# Designing a minibinder against a C-GCAxxG-C-C family protein

The site on this C-GCAxxG-C-C family protein from Eubacteriales posed a problem of mixed chemistry. Acidic side chains and exposed backbone lay among hydrophobic groups, spread over helices and loops. A binder covering such a surface has to compensate for the water it displaces from polar atoms while also fitting the nonpolar patches. All structures and binding effects described here were computed, and none was measured.

Target sequence: MELYEIVNRYHIGTNYSCAESILLGCEEYYHLHLPEQARKLFTLLGSGMQTGLSCCGALTAGTAILGLMTTGNGEWNSDNPDGPALVEELTNVFGQFETLWCDELRGLEIDGYEDPCYCVVETVAKKLQELLARCEEEIPHAE

Starting minibinder, 63 residues: QPSRFENDEAIQRFLRKIFDKLLANGGPEQMTKLQRLALARLQRRFADSPAARAVFREYGLAQ

Modelled complex:
């Protein structure tokens, strides 16, 4: 089972936001068992950080997951020298949509998807798994 | 992969879908500062598109 299949199960046809679906999918796939306080950090990222007009919630939630899983044991982002490149690669998948803004993504028409954001979240989940696999030796996942 | 905005009809459908929502609660005079920023982003992106400018005029959003 792939990460995007689990994320889709949390997202398609549910009341979870794009950001919440990324979180829940990653928690299940990677066995994260996050404390409730950490999970609360994701509640406002969806819907373009609640504005409908800002950065896609799948991208911001995906970035938070990258930070969580790739930052070292130090206090700050100085313990993640590869992090900026990972985030750039994750962001670059939005090139196929020609936008990363919530309102514009919702305006797309994407063959095979009732809601264009289903395609966006799925695409982010696929890329997120790819990036984490390159860092993976210390990251378990569901079989 | 081809651009999703290769033809005028695609551009116009995209913009109309966004503007229908953007202006759902009133005309351009009721827009918040954040909504005006989002509009400006789209105006810059489609500055060279006569089809886009036609939609901007249709919704009262012409520069």
């Amino acid at each position: 089972m792939e990460l995007y299949e689990i994320v889709n199960r949390y997202h398609i046809g549910t009341n979870y936001s794009c950001a919440e679906s990324i979180l829940l999918g990653c928690e299940e796939y990677y066995h994260l068992h996050l404390p409730e306080q950490a999970r609360k950090l994701f509640t406002l990222l969806g819907s373009g950080m609640q504005t409908g007009l800002s950065c896609c919630g799948a991208l911001t939630a995906g970035t938070a997951i990258l930070g969580l899983m790739t930052t070292g044991n130090g206090e700050w982002n100085s313990d993640n020298p590869d992090g900026p490149a990972l985030v750039e690669e994750l962001t670059n998948v939005f090139g196929q949509f020609e936008t990363l803004w919530c309102d514009e993504l919702r305006g797309l028409e994407i063959d095979g998807y009732e809601d264009p954001c289903y395609c966006v979240v799925e695409t982010v989940a696929k890329k997120l798994q790819e990036l984490l696999a390159r860092c993976e030796e210390e990251i378990p996942h569901a079989e | 992969q081809p651009s999703r905005f290769e033809n005028d009809e695609a551009i116009q459908r995209f913009l109309r879908k966004i503007f229908d929502k953007l202006l759902a609660n009133g005309g351009p005079e009721q827009m918040t500062k954040l909504q005006r920023l989002a509009l400006a982003r789209l105006q810059r992106r489609f500055a060279d598109s006569p089809a886009a400018r036609a939609v901007f005029r249709e919704y009262g959003l012409a520069q």

In the starting model, the binder's N-terminal loop, through Ser3, Arg4 and Phe5, lay along target Gln96, Phe97 and Glu98. Binder helix 1 presented Arg13, Phe14, Lys17, Ile18 and Lys21 to the target stretch from Glu104 to Glu109. Helix 2 placed Leu34 and Gln35 beside target Leu53, and Arg41, Leu42 and Arg45 around target Glu104. Each candidate was made from, and compared with, the best design so far, called the parent.

## 1. p.Arg13Asn, p.Phe14Gln, p.Arg41Lys

This candidate was predicted to bind far more weakly than the parent, and was dropped. Binder Arg13 had paired with target Glu109, while Phe14 had covered target Glu104, Gly107 and Leu108. Binder Arg41 had rested on target Trp101 and formed salt bridges with Asp103 and Glu104. Lysine keeps the charge but lacks arginine's broad guanidinium group. The candidate could not be placed reliably, so its contacts were unknown.

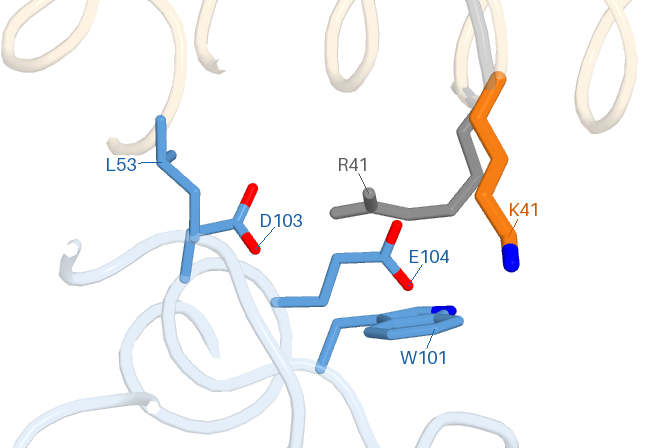
Binder p.Arg41Lys laid onto the parent's pose, with the old side chain gray, the new one orange, and target Leu53, Trp101, Asp103 and Glu104 blue. The close-ups each come from a single predicted structure, whose polar contacts are dashed; only those that persist from model to model count as bonds in the text.

## 2. p.Phe5Tyr, p.Leu34Gln

With these substitutions the binder was predicted to bind much more weakly, and the parent stayed. Binder Phe5 had leaned on target Glu98, and binder Leu34 on target Thr51 and Leu53. No dependable arrangement emerged for the new complex. Both substitutions added polarity, which may have made these side chains costlier to bury.

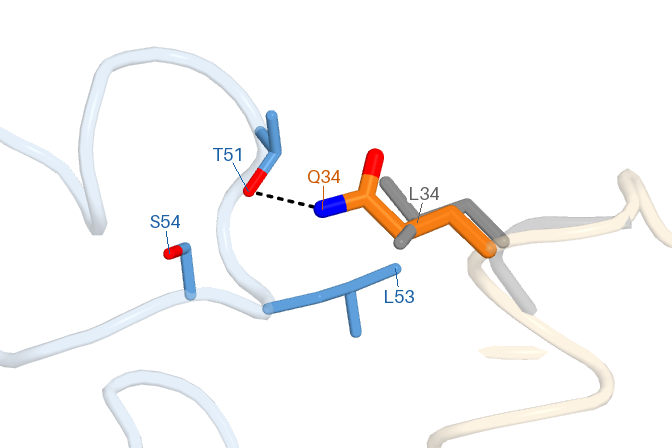
Binder p.Leu34Gln beside target Thr51, Leu53 and Ser54.

## 3. p.Lys17Arg, p.Ile18Tyr

The candidate was predicted to bind more weakly and was not kept. Binder Lys17 had hydrogen-bonded to the backbone of target Arg106; Arg17 bonded to that of Gly107 instead and formed a salt bridge with Glu109. Binder Tyr18 preserved isoleucine's contact with target Glu104 and added a hydrogen bond to Asp103. Binder Lys21 also exchanged its like-charge approach to target Arg106 for a backbone hydrogen bond. These apparent gains did not explain the result.

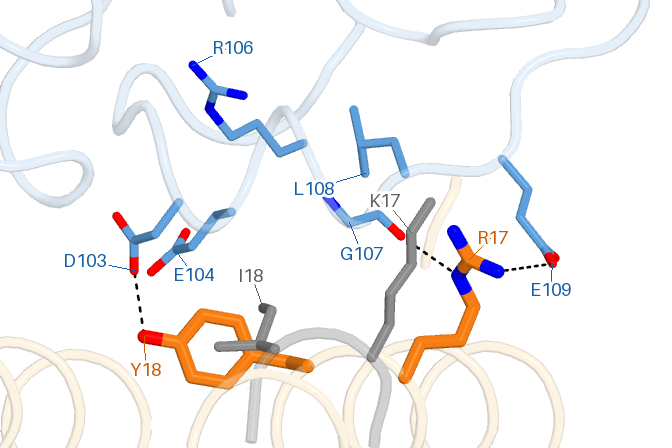
Binder p.Lys17Arg and p.Ile18Tyr with target Asp103, Glu104, Arg106, Gly107 and Glu109.

## 4. p.Lys21Asn, p.Ala40Gly

This design was predicted to bind more tightly and became the parent. Binder Lys21 had held a positive charge near target Arg106, whereas neutral Asn21 made no lasting contact. Position 40 in helix 2 had none before or after, but neighboring Arg41 gained a hydrogen bond to the backbone of target Leu53. Relief of repulsion was a plausible cause, although the glycine may also have contributed.

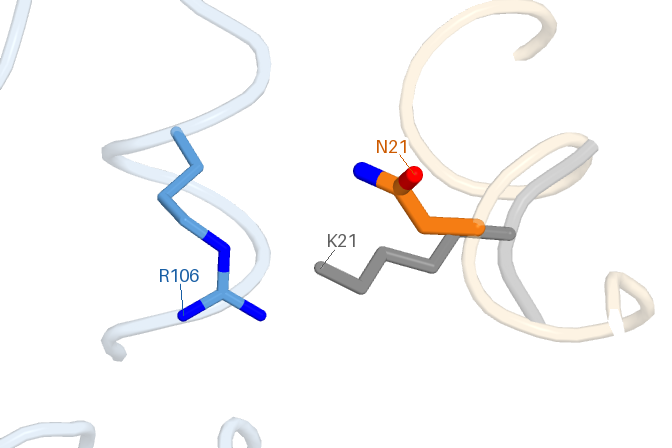
Binder p.Lys21Asn near target Arg106.

## 5. p.Phe14Asn, p.Lys17Leu

Altered this way, the binder was predicted to bind far more weakly, and neither substitution was retained. In the parent, Lys17 now hydrogen-bonded to the backbone of target Arg106 and Leu108, which a leucine side chain cannot do. Asparagine offered much less surface than Phe14 for covering target Gly107 and Leu108. Either loss could have mattered, but the candidate's placement was too uncertain to inspect.

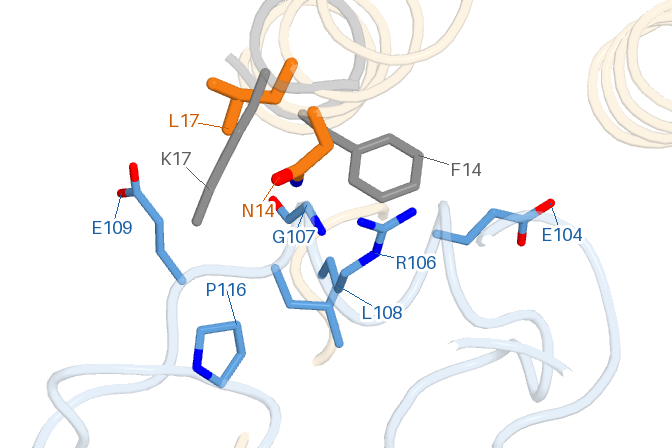
Binder p.Phe14Asn and p.Lys17Leu with target Glu104, Arg106, Gly107 and Leu108.

## 6. p.Lys17Ser, p.Arg41Gln

The parent was retained, as this candidate was predicted to bind much more weakly. Binder Lys17 had reached the target backbone, and binder Arg41 the carboxylates of target Asp103 and Glu104. No trustworthy complex was obtained, but shorter, neutral side chains probably gave up both reach and attraction to the acidic surface.

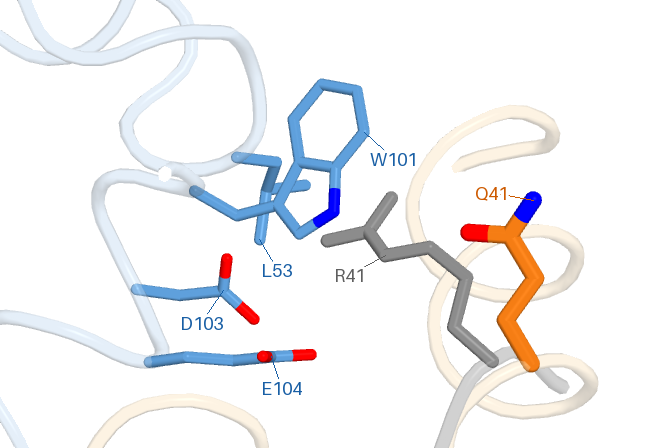
Binder p.Arg41Gln laid onto the parent's pose, with target Leu53, Trp101, Asp103 and Glu104.

## 7. p.Arg4Leu, p.Phe14Ile

The resulting binder was predicted to bind far more weakly and was set aside. Binder Leu4 met target Phe97 and Leu108 but lost the hydrogen bonds that Arg4 had made with Gln96 and Glu98. Binder Ile14 touched only target Gly107, where the ring had also covered Glu104 and Leu108, and binder Lys17 lost its bond to the Leu108 backbone. Added packing elsewhere, including binder Phe5 against target Leu108, apparently did not compensate.

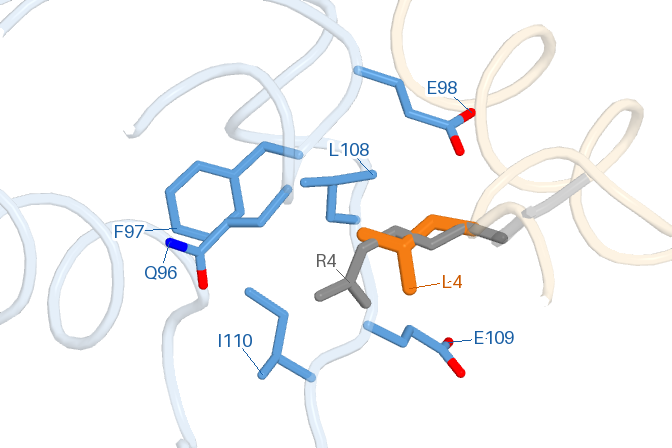
Binder p.Arg4Leu with target Gln96, Phe97, Glu98 and Leu108.

## 8. p.Ile18Phe, p.Ser49Asn

This candidate was predicted to bind much more weakly, leaving the parent in place. Binder Ile18 had sat against target Glu104, while Ser49, in a binder loop, had no persistent contact. The ring may have fitted poorly where isoleucine had been, but the binding geometry remained unresolved.

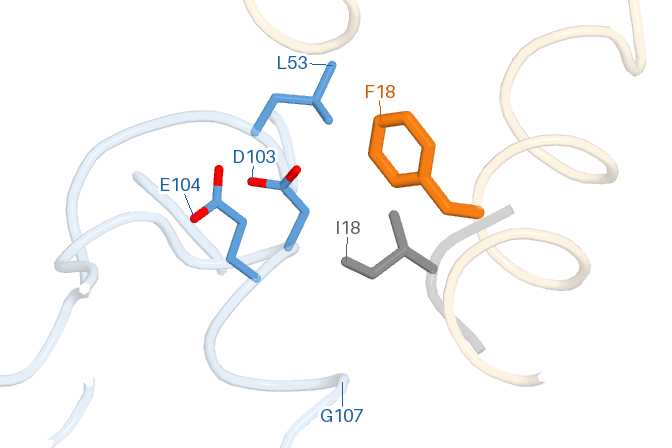
Binder p.Ile18Phe with target Leu53, Asp103, Glu104 and Gly107.

## 9. p.Gln35Glu, p.Gln43Arg

With this pair in helix 2, the binder was predicted to bind more tightly, and both substitutions were carried forward. Binder Glu35 lay against target Leu53 as glutamine had, and position 43 remained without a stable target partner. Binder Arg4 regained a contact with target Phe97. The contacts offered little explanation, though the new charges might have stabilized the binder itself.

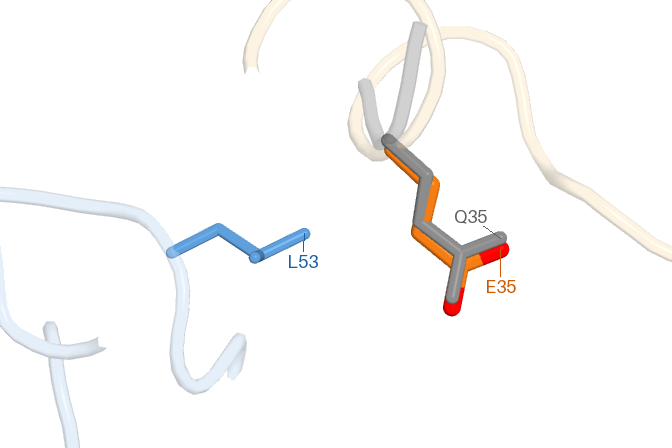
Binder p.Gln35Glu beside target Leu53.

## 10. p.Ile18His, p.Glu35Thr

The design was predicted to bind far more weakly and was discarded. Binder Ile18 and Glu35 had touched target Glu104 and Leu53, respectively; their replacements could not be located with confidence. Histidine put a polar ring at an aliphatic position, and threonine is a poorer helix former than glutamate, so either could have been costly.

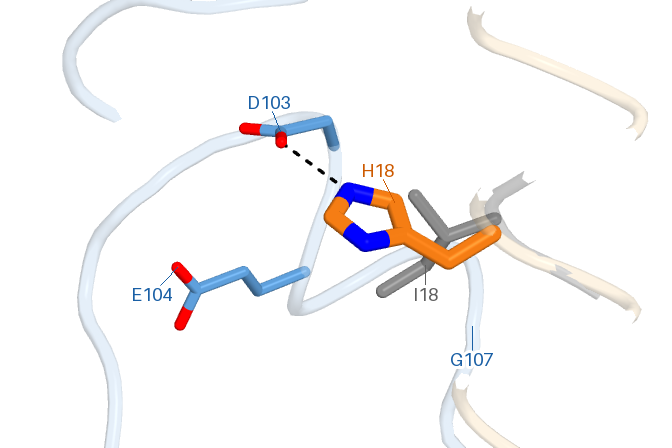
Binder p.Ile18His with target Asp103, Glu104 and Gly107.

## 11. p.Arg13His, p.Phe14Tyr

Relative to the parent, which was kept, this candidate was predicted to bind more weakly. Binder His13 replaced the salt bridge to target Glu109 with a hydrogen bond and packing. Binder Tyr14 kept the ring's contacts and added a hydrogen bond to the backbone of target Glu104. Binder Ile18 shifted from target Glu104 to Gly107, and binder Arg4 lost its contact with target Phe97 and its backbone bond to Glu98. The losses may have outweighed the new bonds.

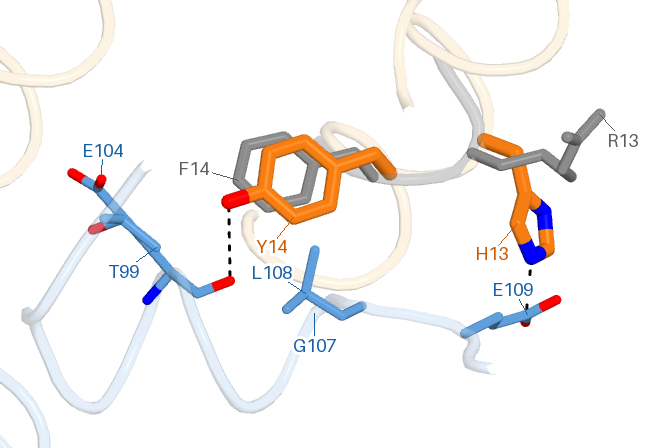
Binder p.Arg13His and p.Phe14Tyr with target Glu104, Gly107, Leu108 and Glu109.

## 12. p.Ile18Val, p.Lys33Leu, p.Arg53Gln

This combination was predicted to bind much more weakly and went no further. Binder Val18, a carbon smaller than isoleucine, only grazed target Asp103, Glu104 and Gly107, where Ile18 had nestled against Glu104. Binder positions 33 and 53, in helices 2 and 3, made no lasting target contact in either form. Looser packing was one possible cause, and the removal of positive charge from a binder facing an acidic site was another.

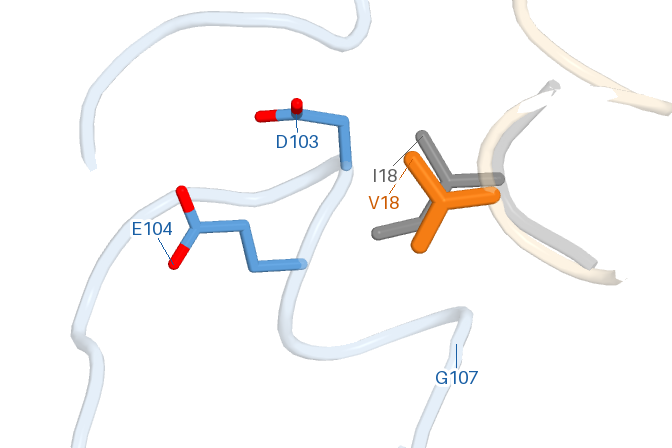
Binder p.Ile18Val with target Asp103, Glu104 and Gly107.

## 13. p.Arg4Ile, p.Arg53Gln

The candidate was predicted to bind far more weakly, so the parent stood. Binder Ile4 kept its backbone bond to target Glu98 and its contact with Phe97, and also reached Leu108, but the hydrogen bond to the Gln96 backbone disappeared. Leucine had lost the same bond in candidate 7, suggesting that this bond or arginine's charge mattered. Binder Gln53 stayed clear of the target, though its share of the effect could not be separated.

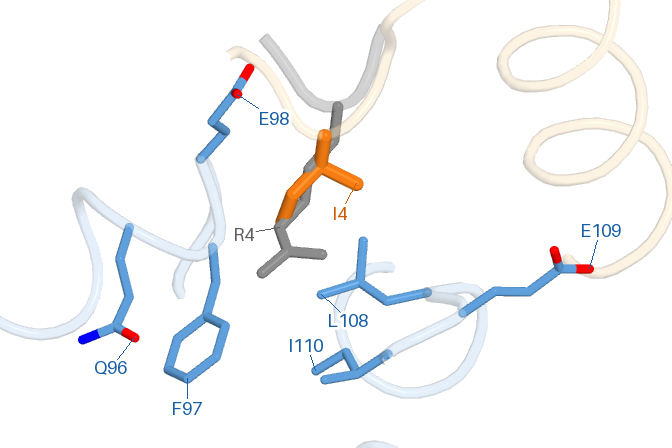
Binder p.Arg4Ile with target Gln96, Phe97, Glu98 and Leu108.

## 14. p.Glu6Asp, p.Met31Leu, p.Ala47Pro

These substitutions gave a new parent, predicted to bind more tightly. All lay in binder loops, and none engaged the target consistently before or after. Binder Arg4 lost its contact with target Phe97, so the interface did not account for the gain. Proline may have stiffened its loop, but it was never tested alone.

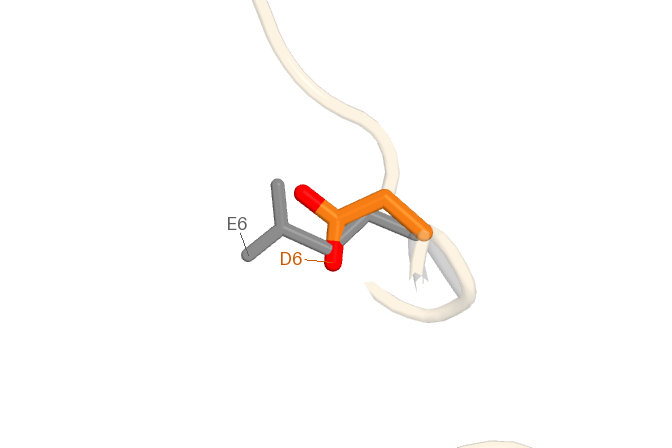
Binder p.Glu6Asp, with no target residue close enough to be drawn.

## 15. p.Ser3Pro, p.Gly40Ala

Here the binder was predicted to bind much more weakly, and the pair was rejected. Binder Ser3 had hydrogen-bonded to target Glu98, whereas Pro3 lay against Leu108 and Ile110. Binder Pro2 now met target Gln96, while Arg4 lost its bonds to target Gln96 and Glu98, and binder Phe5 left Glu98. This rearranged loop seemed a likelier cause than the restored Ala40, which had no regular target contact.

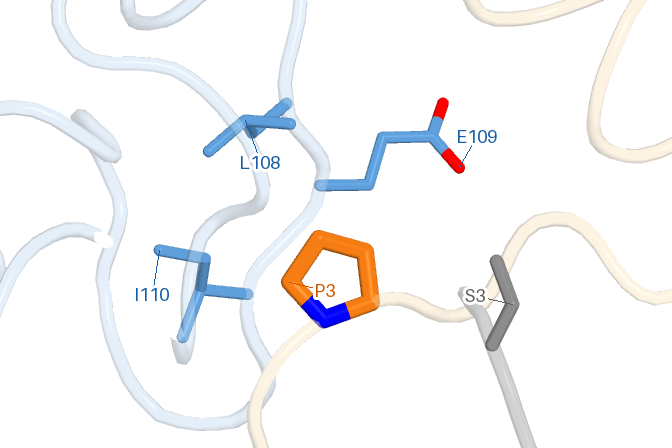
Binder p.Ser3Pro, with the parent laid onto the new pose, beside target Leu108, Glu109 and Ile110.

## 16. p.Ser3Tyr, p.Lys17Gln, p.Arg41Ile

This candidate was predicted to bind far more weakly and was not adopted. The substitutions affected binder Ser3, bonded to target Glu98; binder Lys17, bonded to the target backbone; and binder Arg41, paired with target Asp103 and Glu104. No reliable structure showed the new contacts, but disturbing polar anchors in the loop and both interface helices probably left too little to orient the binder.

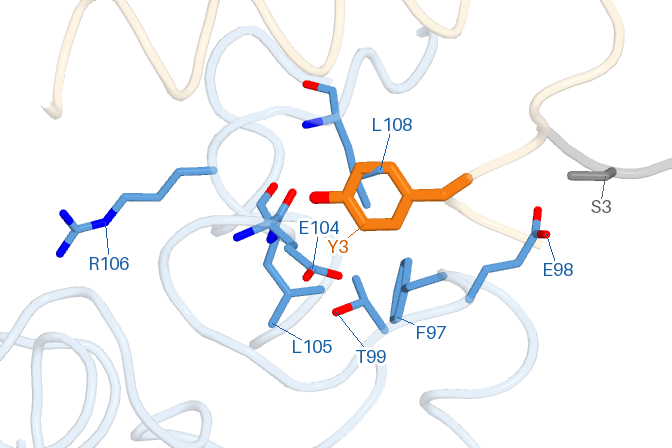
Binder p.Ser3Tyr laid onto the parent's pose, with target Phe97, Glu98, Thr99 and Leu108.

## 17. p.Arg13Tyr, p.Leu34Pro, p.Arg41Ile

The parent remained, since this design was predicted to bind much more weakly. It lacked the arginines that had paired with target Glu109, Asp103 and Glu104. Proline, which cannot donate a backbone hydrogen bond, may also have distorted helix 2 where Leu34 had met target Thr51 and Leu53. The modelled complex was too uncertain to distinguish these effects.

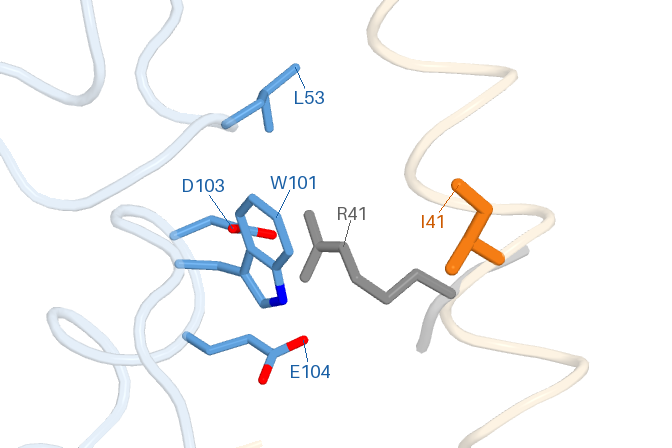
Binder p.Arg41Ile laid onto the parent's pose, with target Leu53, Trp101, Asp103 and Glu104.

## 18. p.Phe14Tyr, p.Lys17Met, p.Ile18His

With helix 1 changed in this way, the binder was predicted to bind far more weakly, and the parent was kept. Methionine could not supply Lys17's hydrogen bonds to the target backbone, and histidine replaced an isoleucine that by now touched target Asp103 and Glu104. The new contacts could not be established. Tyr14 had accompanied a milder loss in candidate 11, hinting that the other substitutions contributed.

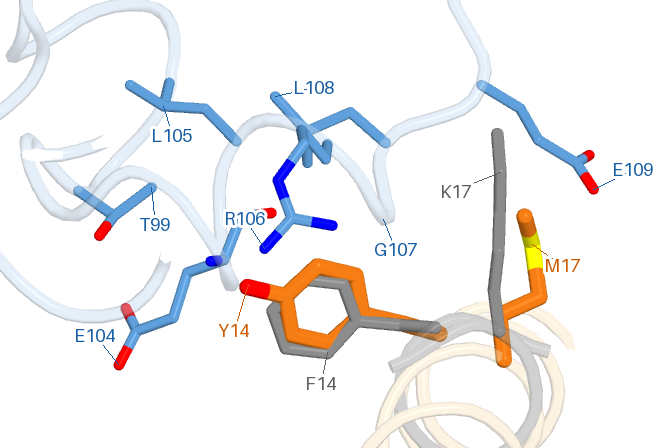
Binder p.Phe14Tyr and p.Lys17Met with target Glu104, Arg106, Gly107 and Leu108.

## The final design and what the predictions favored

Candidate 14 was the best overall. It was predicted to bind far more tightly than the start, with a confidently modelled interface, and carried p.Glu6Asp, p.Lys21Asn, p.Met31Leu, p.Gln35Glu, p.Ala40Gly, p.Gln43Arg and p.Ala47Pro.

Final sequence: QPSRFDNDEAIQRFLRKIFDNLLANGGPEQLTKLERLALGRLRRRFPDSPAARAVFREYGLAQ

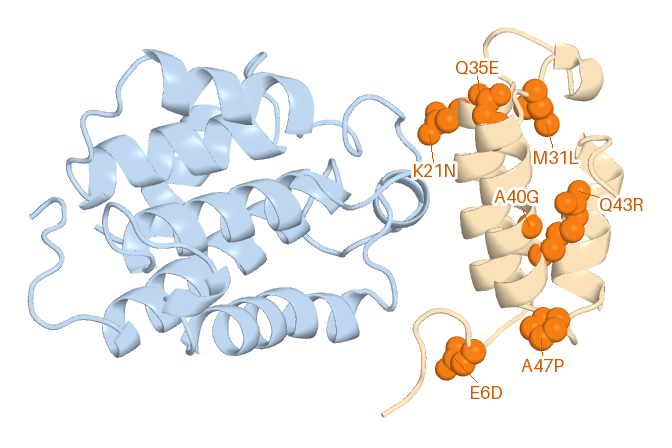
The final complex, with the target pale blue, the binder pale orange and side chains that differ from the start as orange spheres.

The predictions favored preserving the central contacts and adjusting their surroundings. Because substitutions always came in groups, preferences at single positions remained inferences.

For the target's acids, the favored partners were arginines: binder Arg41 for Asp103 and Glu104, and binder Arg13 for Glu109. Exposed target backbone suited long hydrogen-bond donors, with binder Arg4 at Gln96 and binder Lys17 at Arg106 and Leu108. Small, polar binder Ser3 suited target Glu98.

For packing, the predictions favored a phenyl ring at binder position 14 over target Glu104, Gly107 and Leu108, isoleucine at binder position 18, and leucine at 34 against target Thr51 and Leu53. Binder Glu35 and Ala38 also met Leu53, while binder Leu42 touched target Glu104 and binder Arg45 formed a salt bridge with it. Positions 38, 42 and 45 were never varied.

The predictions disfavored candidates that traded polar anchors for hydrophobic side chains, put proline at binder position 3 or 34, or replaced Ile18 with a ring or a smaller residue. Extra contacts alone did not ensure tighter predicted binding. The favored changes lay at the rim or outside the interface, and included a neutral residue at binder position 21 in place of a positive charge beside target Arg106.